The site on small ribosomal subunit protein uS10 from the Microgenomates group poses a mixed chemical problem. Isoleucine, leucine and proline offer a greasy surface, but charged residues, mostly arginine and lysine, lie alongside. A partner has to cover the first while accommodating the second.

Target: MASGRLRVKLKSYDHRLIDEAAAKILDVAIATGVKIIGPIPLPTKRTLMSVIPASTRGVKNAQEHFEMLVHKRLIDIMDPTPRTIDSLSNLDLPAGVSIEIKM

Starting design, a 90-residue minibinder: MKKETLEEMLALLYDPNLSQEPGNAEKLLKVIKKLQAADITKERKESLKKARKYAIKMRDGDMTEDEIYDDFMDLRWDAIDLVEELLAQA

Modelled complex:
């Protein structure tokens, strides 16, 4: 029976940044000796961006469509120690990575 | 049960891609079947029964993102704890 879990959810538009952030979190788990599952690649959100360029203003069907992928990773830590929590709180993550921590 | 078999079960349960690869659902079902046949407590058998339901959902492509990181994750840790207990006895 699990008595404590620390769930870390990462989001980024840049897969290189999210993988770097995930590696740093994994390093903390290893250094503090806690059990970890992850980084789990969660389903990628596809965000469609539609814009009307100024040069085509007023032209019917002149929309341009851009595909933006939101990469997501889940890292689940079992029975984190106070040292683990402190290390994660002080972790320096790359700009462009969103982190959510749920206990 | 052999130590090598338990180590293979543990490797699957820790695999970050467990719920992401189609073939892993069948491997998980086999693991659950073997664990259910072991001499384990009733509480452990009930946890595995729930995990089997999610393995079937995974096989059928029905498991949602919320189920992956909420309900199934707990059952996954329960299975890991069980395999580690069995390893300590081997």
């Amino acid at each position: 029976m699990a008595s404590g879990r620390l769930r870390v959810k990462l989001k980024s538009y840049d897969h290189r940044l999210i993988d770097e952030a995930a590696a740093k979190i994994l390093d903390v788990a290893i250094a503090t000796g806690v059990k970890i599952i992850g980084p789990i690649p969660l389903p990628t959100k596809r965000t469609l961006m539609s814009v009307i360029p100024a040069s085509t203003r007023g032209v019917k069907n002149a929309q341009e469509h851009f595909e933006m992928l939101v990469h997501k990773r889940l890292i689940d830590i079992m029975d984190p120690t106070p040292r683990t929590i402190d290390s994660l709180s002080n972790l320096d993550l790359p700009a462009g990575v969103s982190i959510e921590i749920k206990m | 049960m052999k130590k090598e078999t338990l180590e293979e079960m543990l490797a699957l349960l820790y695999d970050p891609n467990l719920s992401q690869e189609p073939g892993n659902a069948e491997k998980l079902l086999k693991v659950i079947k073997k664990l259910q046949a072991a001499d384990i407590t009733k509480e452990r058998k009930e946890s595995l029964k729930k995990a089997r339901k999610y393995a079937i959902k995974m096989r059928d492509g029905d498991m949602t993102e919320d189920e992956i990181y909420d309900d199934f994750m707990d059952l996954r840790w329960d299975a890991i704890d069980l395999v580690e207990e069995l390893l300590a006895q081997a």

Every structure and outcome here is a computed estimate, presumably sensible but never measured.

The binder's helix 4 supplies most of the starting interface. Its Tyr69, Met73, Arg76, Trp77 and Ile80 rest against the target, while Glu65, Asp70, Asp74 and Glu84 form salt bridges. Each trial makes swaps in the template, the best design so far. Residues belong to the binder unless marked as the target's.

## Trial 1: Ile80Val

Problem: Does Ile80Val compromise recognition of the target?

Solution: No, predicted recognition is essentially unaffected. Ile80, on helix 4, leans on target Ile37. Valine, one carbon smaller, loses steady contact, while Glu65 gains a contact with target Leu42. The Ile80 contact appears dispensable, but the template stays.

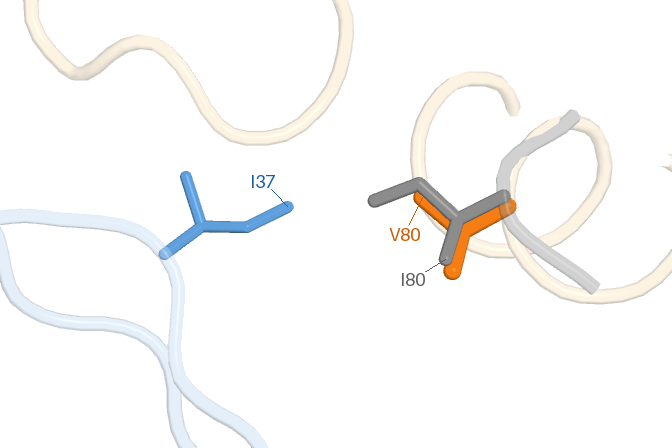
Ile80Val beside target Ile37, with the old side chain gray, the new one orange and the target blue. Each close-up shows one of several predicted models, with close polar atoms joined by dashes; a bond that most other predictions lack is treated as absent in the text.

## Trial 2: Met73Asp + Asp74Glu

Problem: The Met73Asp + Asp74Glu variant and the template bind about equally. True or false?

Solution: False; predicted binding is far worse. On helix 4, Met73 lies against target Ile37 and Asp76, and Asp74 pairs with target Arg5. The variant cannot be placed reliably. A new carboxylate might repel target Asp76, but neither swap is tested alone.

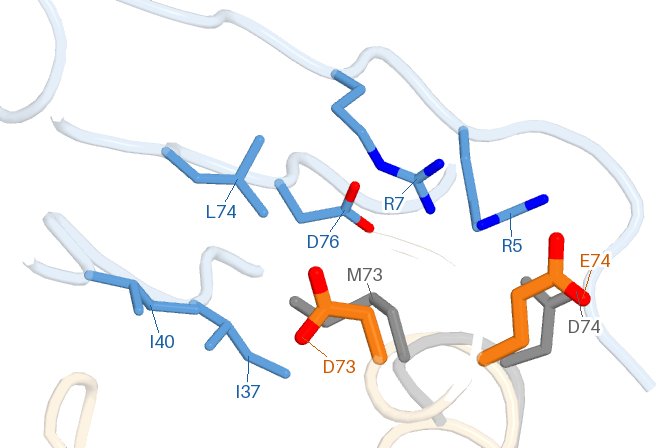
Met73Asp + Asp74Glu overlaid on the template's pose, near target Arg5, Ile37 and Asp76.

## Trial 3: Arg76Lys

Problem: Would Arg76Lys make the binder better?

Solution: Probably not; it looks far worse in the prediction. Arg76, on helix 4, rests on target Ile37, whereas the lysine variant finds no convincing fit. Both residues are positive, so arginine's reach or flat guanidinium group may be what matters.

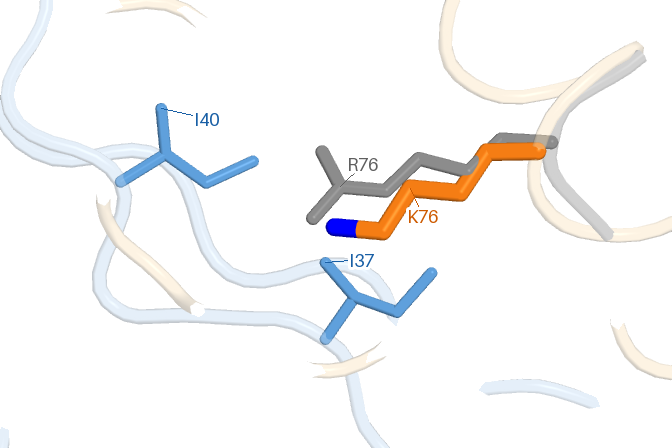
Arg76Lys overlaid on the template's pose, near target Ile37 and Ile40.

## Trial 4: Met73Phe

Problem: Evaluate the effect of Met73Phe on affinity.

Solution: Predicted affinity falls sharply. Phenylalanine keeps methionine's partners and adds target Arg7, Ile40 and Leu74, but the binder shifts. Tyr14 and Ile80 leave target Ile37, and Asp70 loses its salt bridge to target Arg7. The rigid ring seems to gain contacts at its neighbours' expense.

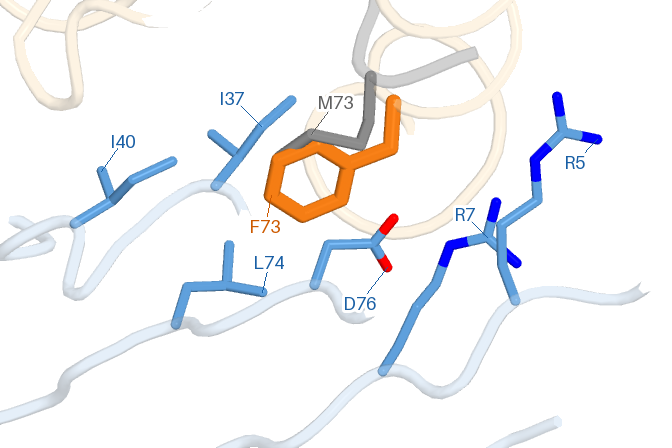
Met73Phe among target Arg7, Ile37, Ile40, Leu74 and Asp76.

## Trial 5: Ile80Phe

Problem: Describe how the Ile80Phe variant binds compared with the template.

Solution: It is predicted to bind much more weakly. Isoleucine fits against target Ile37, but phenylalanine leaves the binding arrangement uncertain. Since valine is tolerated, excess bulk is the likely trouble.

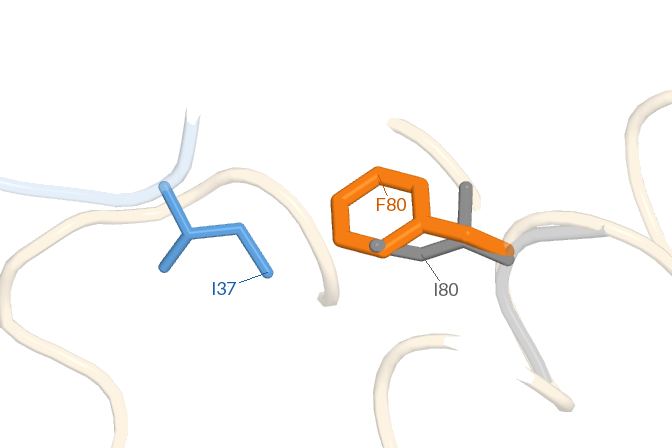
Ile80Phe overlaid on the template's pose, beside target Ile37.

## Trial 6: Asp74Thr

Problem: Does Asp74Thr compromise recognition?

Solution: Yes, predicted recognition suffers. The salt bridge to target Arg5 becomes a hydrogen bond, and Glu65 picks up target Leu42. A neutral hydroxyl probably holds arginine less well than a carboxylate does.

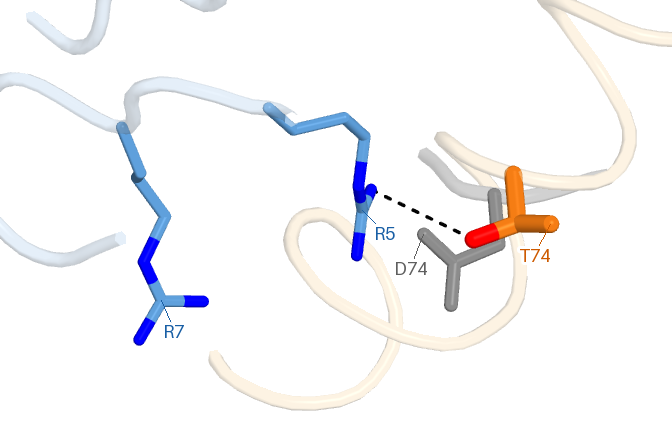
Asp74Thr beside target Arg5 and Arg7.

## Trial 7: Met73His

Problem: The Met73His variant binds about as well as the template. True or false?

Solution: False; modelled binding is worse. Histidine hydrogen-bonds to target Asp76 and touches target Leu74, but gives up target Ile37. The polar bond apparently cannot replace methionine's flexible, nonpolar fit.

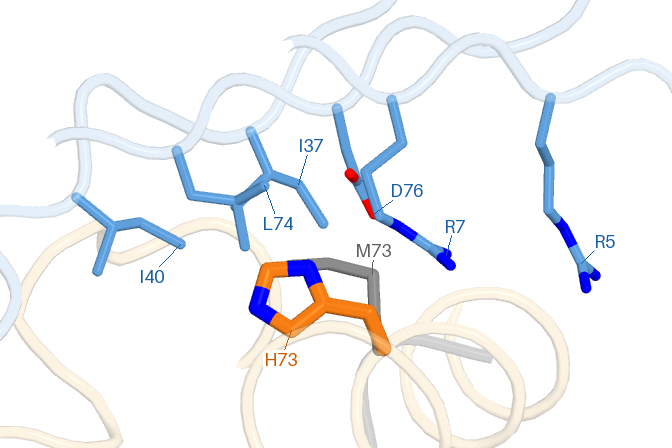
Met73His among target Ile37, Leu74 and Asp76.

## Trial 8: Asp74Leu

Problem: Would Asp74Leu improve the binder?

Solution: Probably not; the prediction is far worse, and no dependable complex emerges. Leucine can offer target Arg5 neither aspartate's charge nor threonine's hydrogen bond, which may explain the steeper loss.

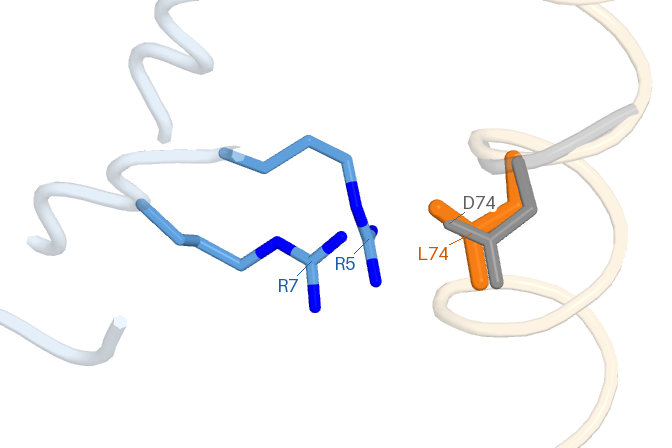
Asp74Leu overlaid on the template's pose, near target Arg5 and Arg7.

## Trial 9: Asn17Asp + Val31Ile

Problem: Evaluate the effect of Asn17Asp + Val31Ile on affinity.

Solution: There is no discernible effect on computed affinity. Loop residue 17 only grazes target Pro41 in either form, and residue 31, on helix 2, has no lasting target contact before or after. Glu65 gains target Leu42 without evident benefit. The starting design remains the template.

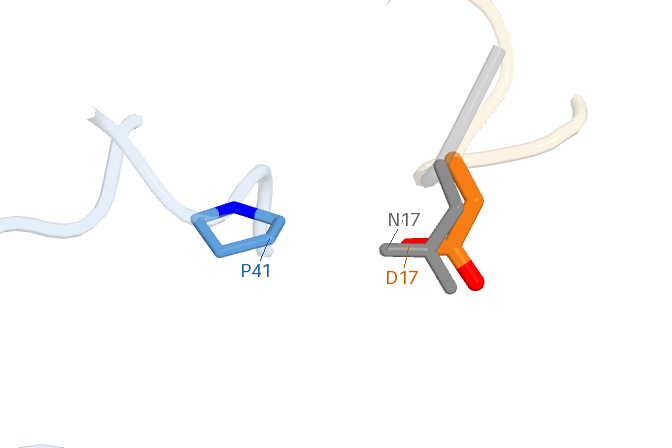
Asn17Asp beside target Pro41.

## Trial 10: Asp74Glu + Trp77Gln

Problem: How does the Asp74Glu + Trp77Gln variant bind compared with the template?

Solution: It is expected to bind far more weakly, and its placement is unresolved. Trp77, on helix 4, covers target Lys35, Ile36, Ile37 and Met78 and hydrogen-bonds to target Asp76. Glutamine lacks that broad ring, while the longer glutamate might pair poorly with target Arg5. Either swap could be responsible.

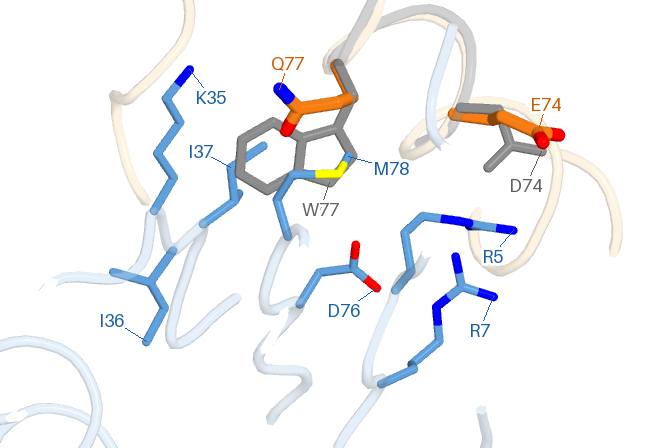
Asp74Glu + Trp77Gln overlaid on the template's pose, near target Arg5, Ile37, Asp76 and Met78.

## Trial 11: Tyr69Val

Problem: Does Tyr69Val compromise recognition?

Solution: No, predicted recognition improves, and this variant becomes the template. At this helix 4 position, valine retains tyrosine's contacts with target Leu42 and Leu74 and its backbone hydrogen bond to target Arg7. Met73 now reaches target Ile40 and Glu65 meets target Leu42, although Asp70 loses its salt bridge to target Arg7. The smaller side chain may let the helix settle more snugly.

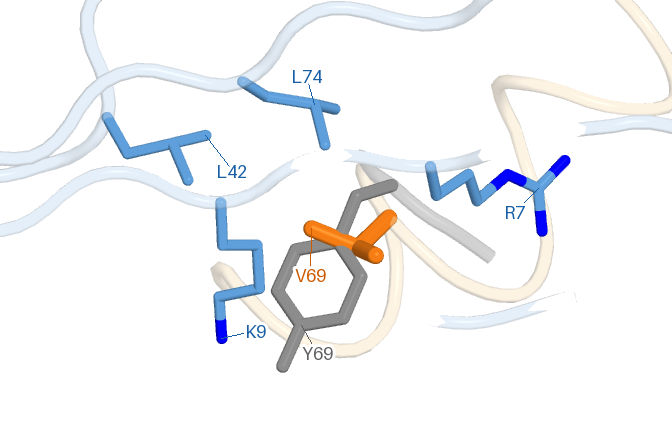
Tyr69Val among target Arg7, Lys9, Leu42 and Leu74.

## Trial 12: Glu65Asp + Arg76Lys

Problem: The Glu65Asp + Arg76Lys variant and the template bind about equally. True or false?

Solution: False; predicted binding is far worse, with no trustworthy arrangement. Glu65 bridges target Lys9 and Lys72, which the shorter aspartate might struggle to reach. However, Arg76Lys, beside target Ile37, is already damaging alone in trial 3, so the effect of Glu65Asp is unknown.

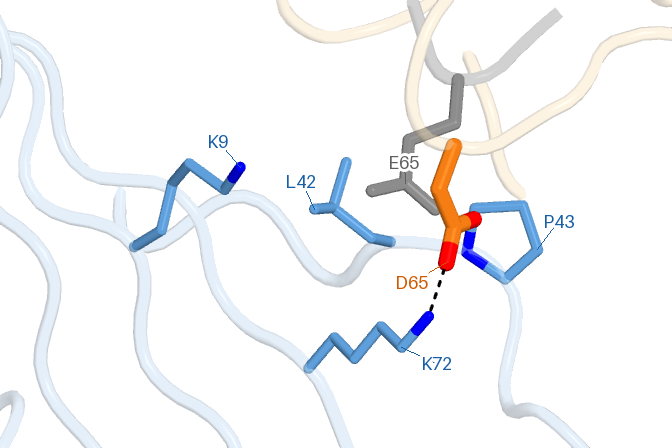
Glu65Asp among target Lys9, Leu42, Pro43 and Lys72.

## Trial 13: Ile68Leu + Ala90Gln

Problem: Would Ile68Leu + Ala90Gln make the binder better?

Solution: Probably, yes; the prediction improves, and both swaps enter the template. On helix 4, Ile68 skims target Leu42, whereas leucine also brushes target Ile40. Residue 90, at the chain's end, engages the target steadily in neither form. These faint changes do not clearly explain the gain or show which swap earns it.

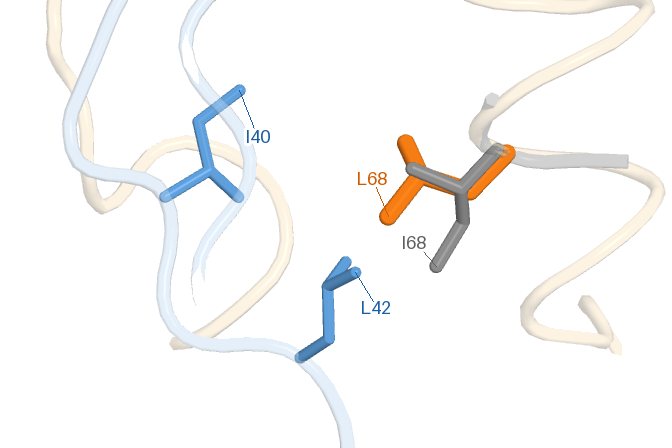
Ile68Leu beside target Ile40 and Leu42.

## Trial 14: Pro16Tyr + Leu68Ile

Problem: Evaluate the effect of Pro16Tyr + Leu68Ile on affinity.

Solution: Computed affinity drops steeply. Tyrosine keeps proline's contact with target Gly38, and the restored Ile68 sits against target Leu42, but Tyr14, on helix 1, loses target Ile36. Removing proline may loosen its loop, though the reversal at position 68 could also contribute.

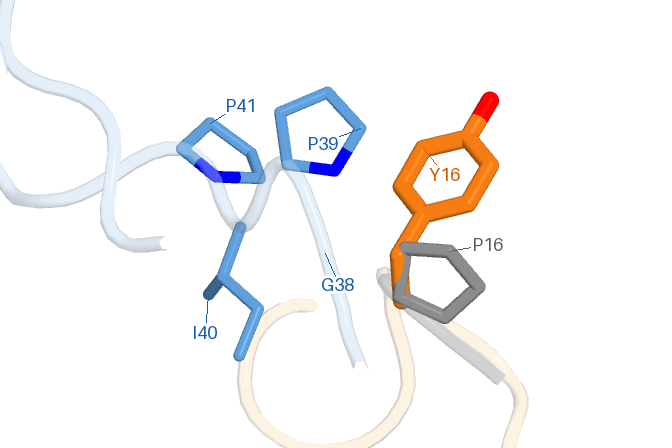
Pro16Tyr beside target Gly38, Pro39, Ile40 and Pro41.

## Trial 15: Gln20Asn + Asp70Asn

Problem: Describe how the Gln20Asn + Asp70Asn variant binds compared with the template.

Solution: It is predicted to bind about as well, and the template is kept. Shortening loop residue 20 preserves packing against target Pro41 but removes the hydrogen bond to that residue's backbone. Asp70 by now only grazes target Lys102, and asparagine merely brushes target Arg7. Neither the bond nor the charge seems essential.

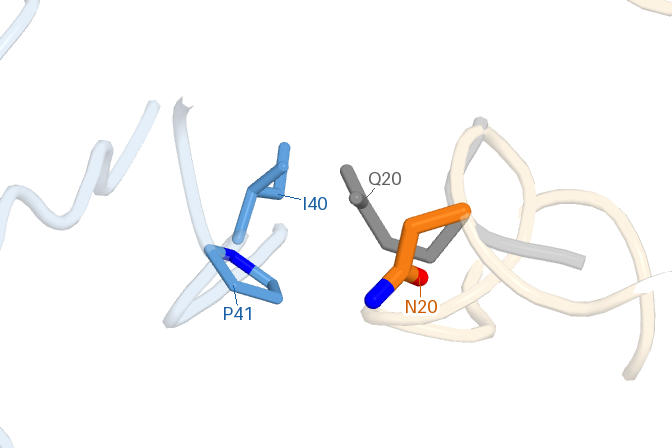
Gln20Asn beside target Ile40 and Pro41.

## Trial 16: Tyr14Phe + Arg76Trp

Problem: Does Tyr14Phe + Arg76Trp compromise recognition?

Solution: Yes, predicted recognition is severely compromised. Residue 14 keeps target Ile36 but loses target Ile37, while tryptophan at 76 holds target Ile37 and adds target Ile40. Val69 leaves target Leu42 and Leu74, and Glu65 leaves target Pro43. The large ring may lever helix 4 away, but the missing tyrosine hydroxyl could matter too.

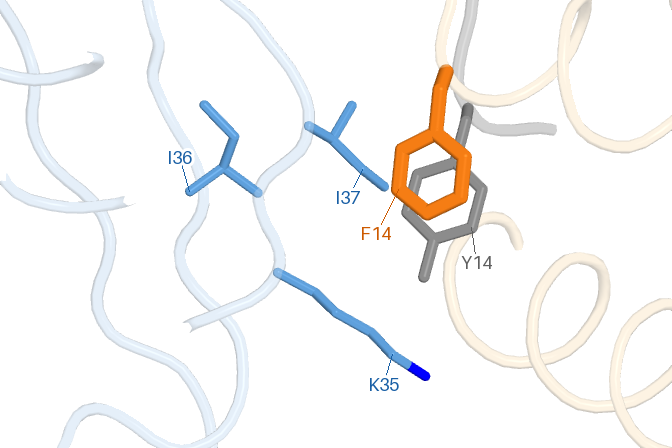
Tyr14Phe beside target Lys35, Ile36 and Ile37.

## What the target wants

The best design carries Tyr69Val + Ile68Leu + Ala90Gln. It is predicted to be far better than the start, with a confidently modelled interface.

Final design: MKKETLEEMLALLYDPNLSQEPGNAEKLLKVIKKLQAADITKERKESLKKARKYAIKMRDGDMTEDELVDDFMDLRWDAIDLVEELLAQQ

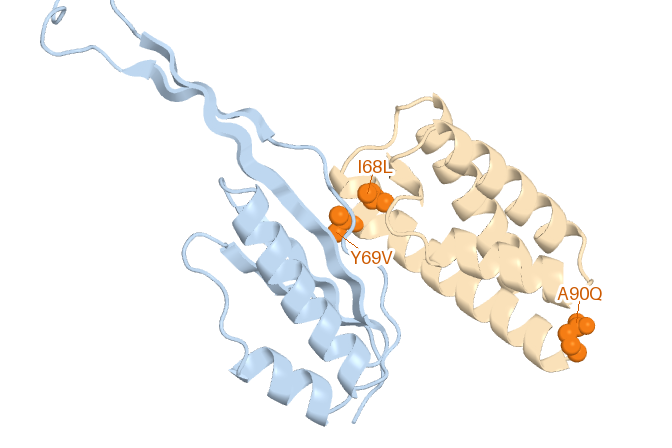
The final complex, with the target pale blue, the binder pale orange and side chains that differ from the start as orange spheres.

The predictions favor a closely fitted, largely nonpolar centre on helix 4. Compact Val69 meets target Leu42 and Leu74, flexible Met73 reaches target Ile37 and Ile40, and broad Trp77 spans the surface around target Ile37. Arginine is preferred to lysine at 76, and isoleucine or valine suits 80. Tyr14 and Pro16 add packing from outside this helix, though they, like Trp77 and Leu68, are tested only in paired swaps.

Around that centre, the favored design sets acids against the target's bases: Asp74 against target Arg5 and Arg7, Glu65 against target Lys9 and Lys72, and the untested Glu84 against target Lys35. The predictions argue against rings at 73 or 80, against removing the charge at 74, and against assuming that a similar side chain is safe or that extra contacts mean a better fit.